User: The target is a bacterial phage tail assembly protein.

Target sequence: MKGIPIVLDKERHLRMTLNAMIQFEELTGKEFTKLKLSEMTIKDMRILLWLCLLWEDPALTEEEVGAMIGLDNMAAVFDAVAQLTVPNPTPGPASHESSGPSQESISG

Starting minibinder: MSEKEKLFYEMYEEFLENYLKTVAEEKDPERAKERFEISLMMFFMFFMGGSEEEFERFMEENEEILEKAYEKVLKRMKAN

Folding the sequences together gives this model.
Amino acid sequence: MKGIPIVLDKERHLRMTLNAMIQFEELTGKEFTKLKLSEMTIKDMRILLWLCLLWEDPALTEEEVGAMIGLDNMAAVFDAVAQLTVPNPTPGPASHESSGPSQESISG
Amino acid sequence: MSEKEKLFYEMYEEFLENYLKTVAEEKDPERAKERFEISLMMFFMFFMGGSEEEFERFMEENEEILEKAYEKVLKRMKAN
């Protein structure tokens, strides 16, 4: 799994790891699973992006990540943040609950 | 119109272009539209300093300008 592609100083890949979630909570005081985009600051966004890049490049700093973001790539960066924070709810045809029983059938 | 509003309209065109490219690739326009709206809201709140409610009002009050920007982006993309 390569993660979400993003072009910053070069093509990189964002990944929401458990470590990223834990560190985000420690650094911002905000639980990632309850995070509302209306409550994010621009510093929170930089922290999130940085943490999600560490799996691929552990030597990156927050300041370096911030320096890679400008008006020329901002739309793509914000789209990537939206992808990280609003999970895609379409896991396939089973996204709506059936009134039937569990699909755990052994008769076969 | 303020300097921040001018910046918002310029970036709105970039957000639209990114959205239109994304929707063509994903084949799921509803998800691409949702991401577009969220990313635009985040940009508004970060750079205009507003709330989500203010964003919605801003979009409603400036619908004509935003429609012109949409048409401009479509023409630009088809010309290239």

Reply: All structures and binding effects here are model predictions, so experiments might show something different.

User: Is the R35H, F43P design predicted to bind less or more avidly than the starting one?

Reply: Less avidly. Binder Arg35 forms a salt bridge with target Asp79, while binder Phe43 rests against target Met74 and Phe78. The variant has no reliable pose, but histidine probably loses the charge pairing, and proline may distort the binder's second helix.

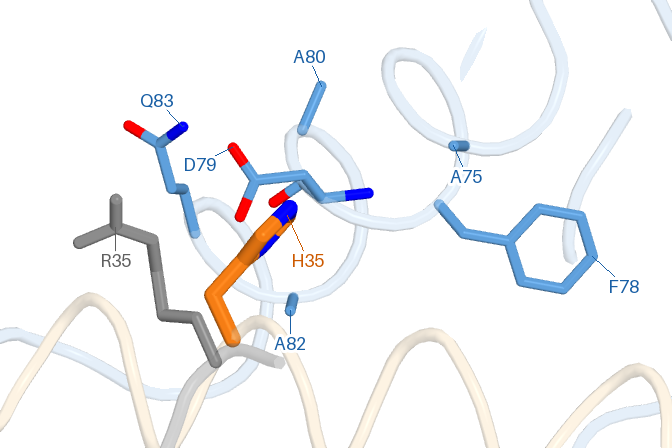
R35H overlaid on the earlier pose near target Asp79, Ala82 and Gln83, with the old side chain gray, the new one orange and target residues blue. Only one of the repeated predictions is pictured each time, with dashes for its possible hydrogen bonds; some don't hold up in repeat predictions, and the text doesn't count them.

User: Hypothetically, would N18D, E34G and F43Y make binding worse or better?

Reply: Much worse, by prediction. Binder Asn18 grazes target Asp79, which might repel an aspartate. Glycine may loosen the second helix, and tyrosine brings a hydroxyl toward the target's nonpolar Met74 and Phe78. Without a dependable pose, these remain guesses.

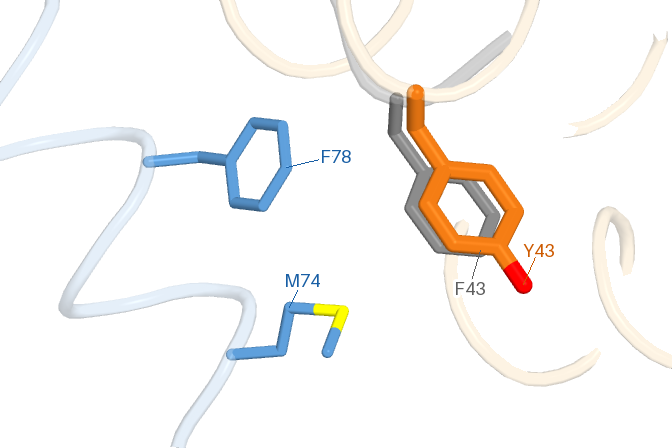
F43Y overlaid on the earlier pose beside target Met74 and Phe78.

User: Is R35H with M42Y an improvement over the current lead?

Reply: No, it's a predicted step backward, with an uncertain placement. Binder Met42 nestles among target Leu37, Phe78 and Val81, where a rigid tyrosine may be too bulky. Losing the Arg35 salt bridge could also explain the result.

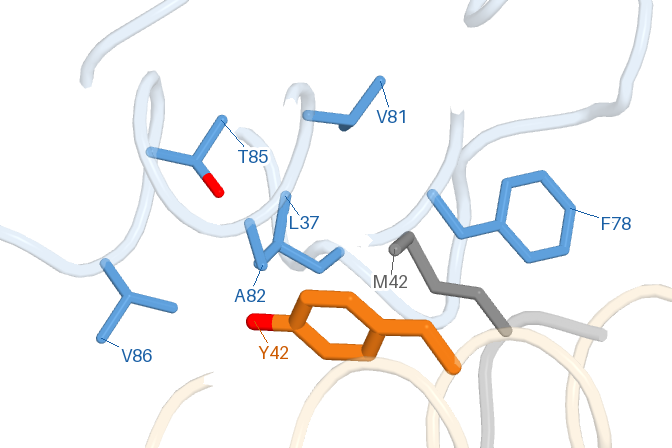
M42Y near target Leu37, Phe78 and Val81.

User: After S39L and F46T, does the binder bind more or less avidly?

Reply: Far less avidly, the predictions suggest, and no clear pose emerges. Binder Phe46 spans target Met40, Thr41, Ile42, Met45 and Phe78, a surface threonine is probably too small to cover. Leucine may also crowd target Phe78 where the binder's small Ser39 fits.

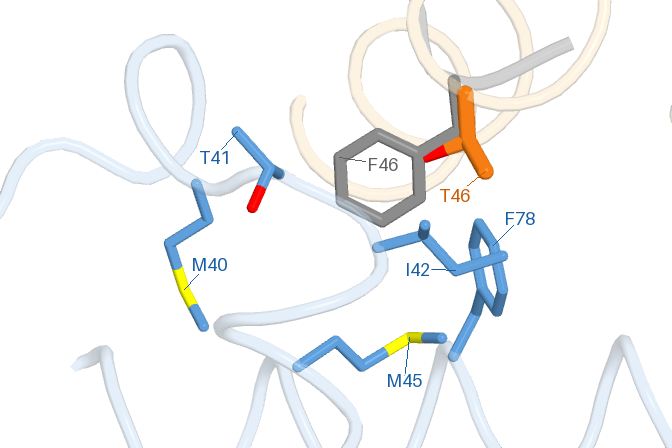
F46T near target Met40, Ile42, Met45 and Phe78.

User: Can you tell me whether the F15Y, R31N design binds less or more avidly than the current lead?

Reply: It is expected to bind much less avidly. Phe15, on the binder's first helix, lies against target Ala75 and Phe78, and binder Arg31 hydrogen-bonds to target Asn88. The new contacts are unclear, but burying a hydroxyl could be costly, and asparagine may not reach as far as arginine.

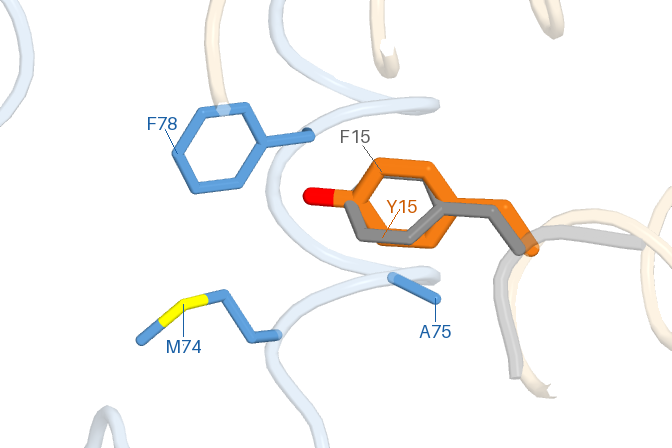
F15Y overlaid on the earlier pose near target Ala75 and Phe78.

User: Would L7F and M42V make this binder worse or better?

Reply: Worse, as modelled, with no settled pose. Binder Leu7 touches target Leu71, where a larger ring might fit poorly. At binder position 42, valine is shorter than methionine and less suited to a helix, so it may underfill the space by target Leu37 and Phe78.

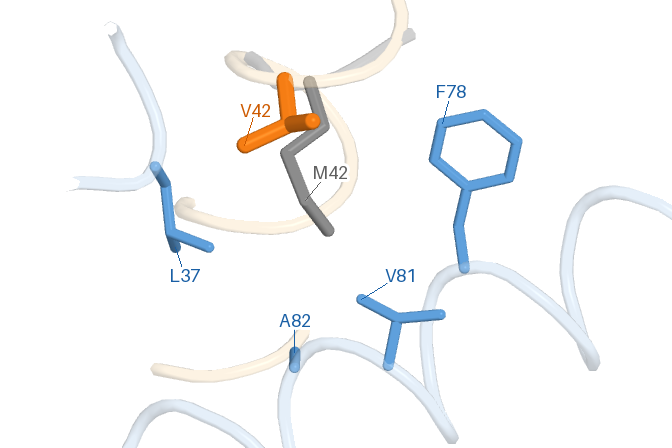
M42V overlaid on the earlier pose near target Leu37, Phe78 and Val81.

User: Does M42L with Y70L improve on the current lead?

Reply: Yes, it's a predicted improvement, and both mutations carry forward. Binder Leu42 keeps methionine's contacts with target Leu37 and Phe78 but loses Val81. Leucine may fill this spot with less flexibility to give up on binding. Position 70, on the binder's third helix, has no lasting target contact before or after, so the contacts alone don't explain the gain.

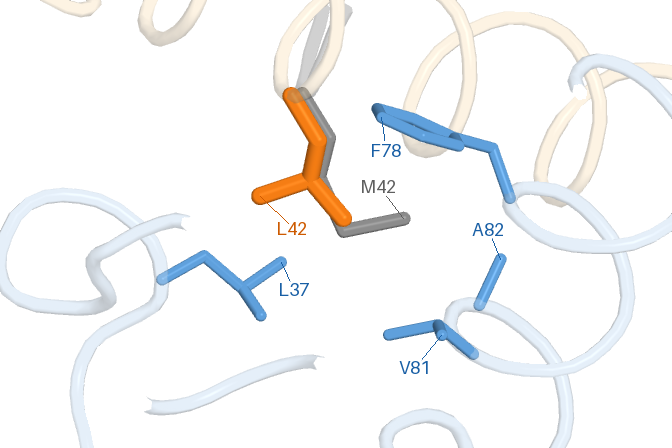
M42L near target Leu37, Phe78 and Val81.

User: After E26L and F43D, is binding more or less avid?

Reply: Far less avid, according to the predictions, and the binder's placement is unresolved. Binder Glu26 makes no steady target contact, so F43D is the likelier cause. It replaces a ring lying against target Met74 and Phe78 with a charge that is costly to remove from water.

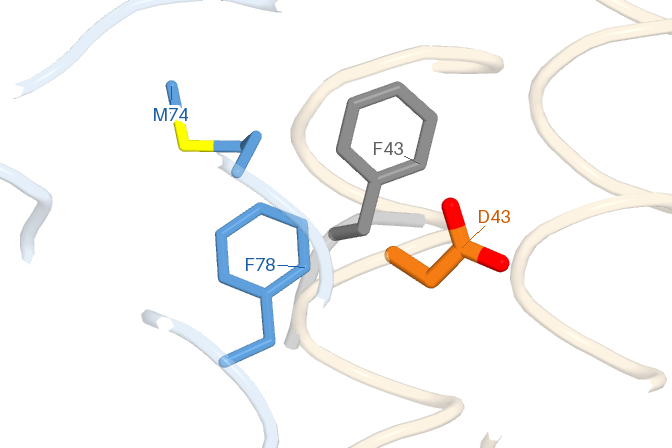
F43D beside target Met74 and Phe78.

User: Does the R35V, L42I design bind less or more avidly than the current lead?

Reply: Much less avidly, by prediction, with no trustworthy pose. Valine cannot replace binder Arg35's salt bridge to target Asp79. Isoleucine branches closer to the backbone than leucine and may sit awkwardly against target Leu37 and Phe78. Either mutation could be responsible.

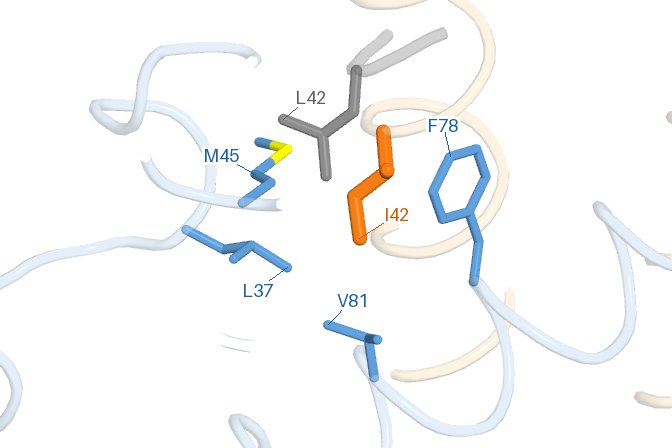
L42I near target Leu37, Met45, Phe78 and Val81.

User: Hypothetically, would E14D and N18I leave the binder worse or better at binding?

Reply: Better, as computed, and this becomes the current lead. Binder Asn18 only brushes target Ala75, Ala76 and Asp79, whereas Ile18 packs against them, plausibly because a compact nonpolar side chain suits the alanines. Binder Asp14 grazes target Ala75 just as glutamate does. Nearby, binder Met11 gains contact with target Met74 and Ala75. The two mutations' shares can't be separated.

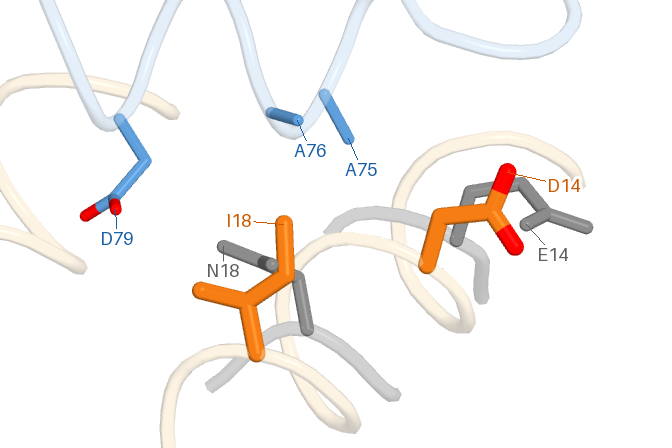
N18I and E14D near target Ala75, Ala76 and Asp79.

User: Is I18K with K27L an improvement over the current lead?

Reply: No, it's a large predicted step backward, and the pose is uncertain. Although lysine could in principle pair with target Asp79, it probably sacrifices binder Ile18's fit over target Ala75 and Ala76. Binder Lys27 sits in a loop without steady target contact.

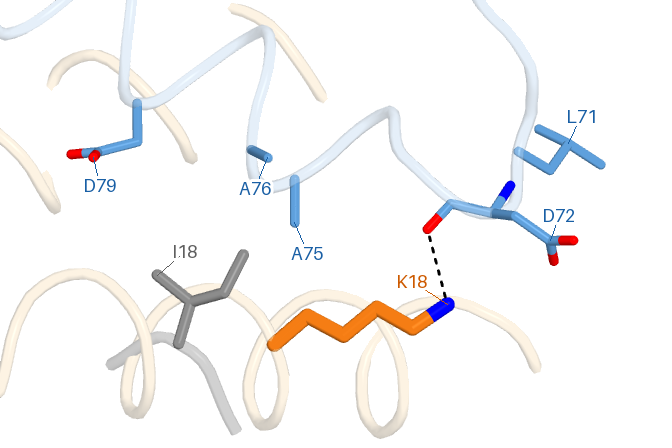
I18K near target Ala75, Ala76 and Asp79.

User: After K27G, R31Y and M41L, does the binder bind more or less avidly?

Reply: More avidly, the predictions suggest, and all three are kept. Binder Tyr31 hydrogen-bonds to target Asn88, as arginine does, and adds packing against target Val86, Asn88 and Pro89. Aromatic rings often sit well against proline, which may help here. Binder Leu41 touches target Leu37 more lightly than methionine, while Gly27 stays out of the interface. Binder Ser39 also gains hydrogen bonds to the backbone of target Phe78 and Asp79. No single mutation can take the credit.

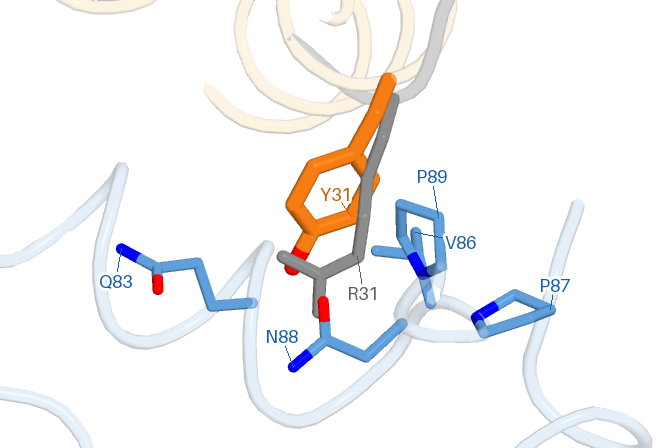
R31Y near target Val86, Asn88 and Pro89.

User: Can you say whether F15E with F46Y binds less or more avidly than the current lead?

Reply: Far less avidly, as modelled, with no reliable placement. Glutamate would put a charge where binder Phe15 covers target Ala75 and Phe78. Tyrosine adds a hydroxyl near the target's nonpolar Met40, Ile42 and Met45. Both may bring polarity where it finds no partner.

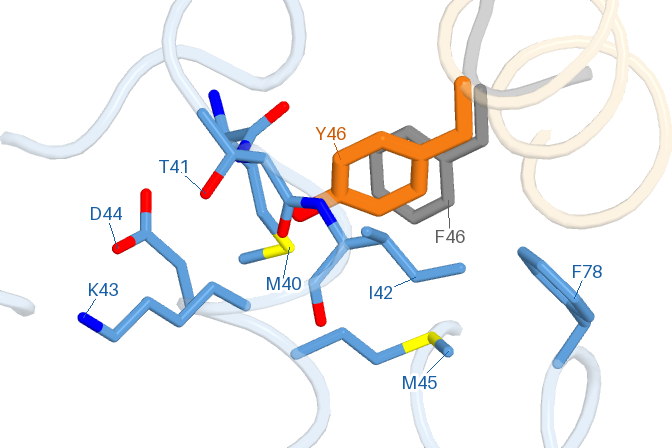
F46Y overlaid on the earlier pose near target Met40, Ile42, Met45 and Phe78.

User: Would I18Y and F47K make binding worse or better?

Reply: It is predicted to be much worse. In the current lead, binder Phe47 meets target Ile42, Met74 and Phe78, an oily patch unlikely to welcome lysine. Tyrosine may also be too large for binder Ile18's place over the target's alanines. The pose is too uncertain to tell which matters more.

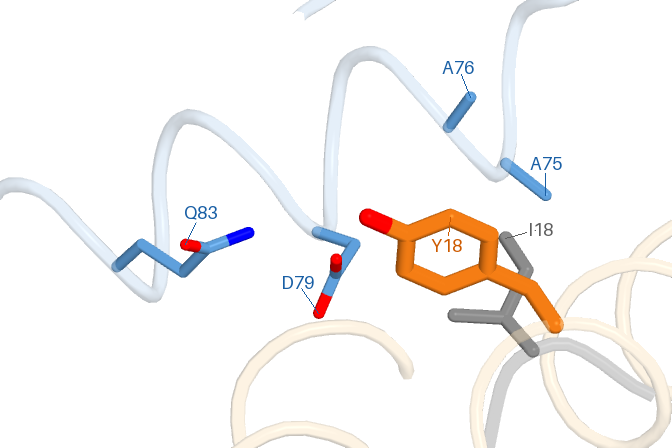
I18Y overlaid on the earlier pose near target Ala75, Ala76 and Asp79.

User: Is the I18F, Y31N, F47R design an improvement?

Reply: No, it's a large computed step backward, and its contacts can't be assigned. Arginine would bring charge to the same oily patch, asparagine removes the ring against target Val86 and Pro89, and phenylalanine may crowd target Ala75 and Ala76.

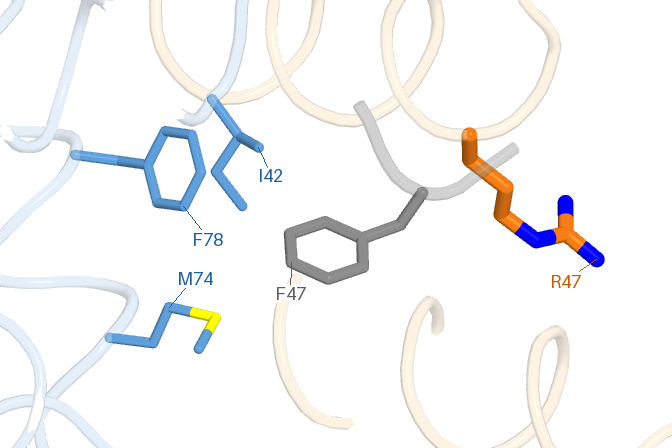
F47R overlaid on the earlier pose near target Ile42, Met74 and Phe78.

User: After Y9W and F15M, is binding more or less avid?

Reply: More avid, by prediction, so both join the current lead. Binder Met15 meets target Ala75 and Phe78 just as phenylalanine does, and binder position 9 has no steady target contact either way. A flexible nonpolar chain may settle in more comfortably, but the contacts don't reveal the reason.

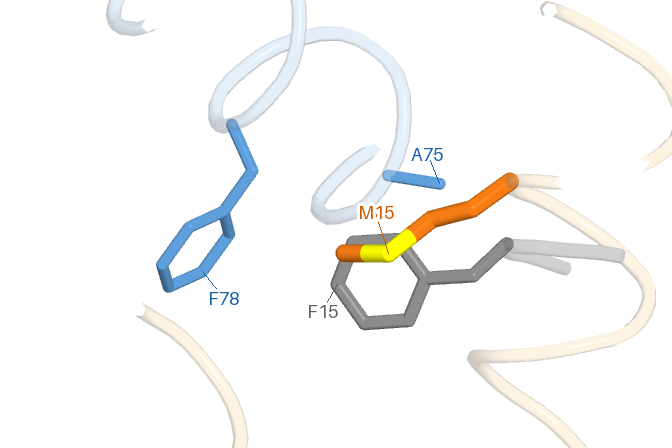
F15M beside target Ala75 and Phe78.

User: Which design is best overall?

Reply: That last one, which is predicted to bind far better than the start. It carries Y9W, E14D, F15M, N18I, K27G, R31Y, M41L, M42L and Y70L, and its interface is modelled with confidence.

Final sequence: MSEKEKLFWEMYEDMLEIYLKTVAEEGDPEYAKERFEISLLLFFMFFMGGSEEEFERFMEENEEILEKALEKVLKRMKAN

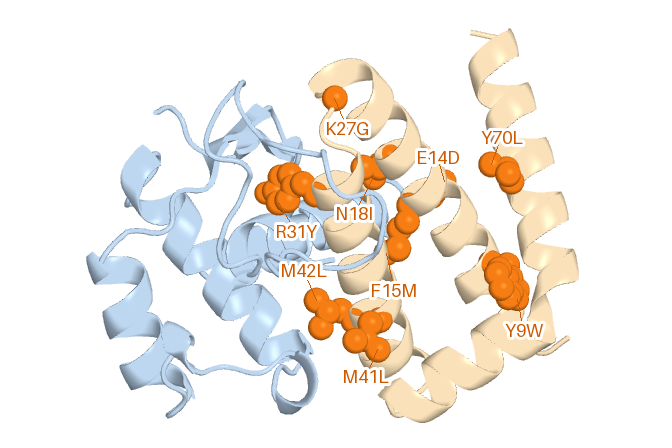
The final complex, with the target pale blue, the binder pale orange and side chains that differ from the start as orange spheres.

User: What does this target want from a binder?

Reply: The predictions favor a nonpolar face around target Phe78, formed by binder Met15, Leu42, Phe43 and Phe46, with the small Ser39 hydrogen-bonding to the target's backbone. Around it, they favor the binder's compact Ile18 over target Ala75 and Ala76, its aromatic Tyr31 against target Val86 and Pro89, and its positive Arg35 paired with target Asp79.

Because the mutations come in groups, rules for single positions are inferences. On the binder, the predictions argue against charge at 15, 18, 43 or 47, tyrosine at 15, 42, 43 or 46, and aromatic rings at 18. They also disfavor valine or isoleucine at 42, proline at 43, a small side chain at 46, and giving up Arg35.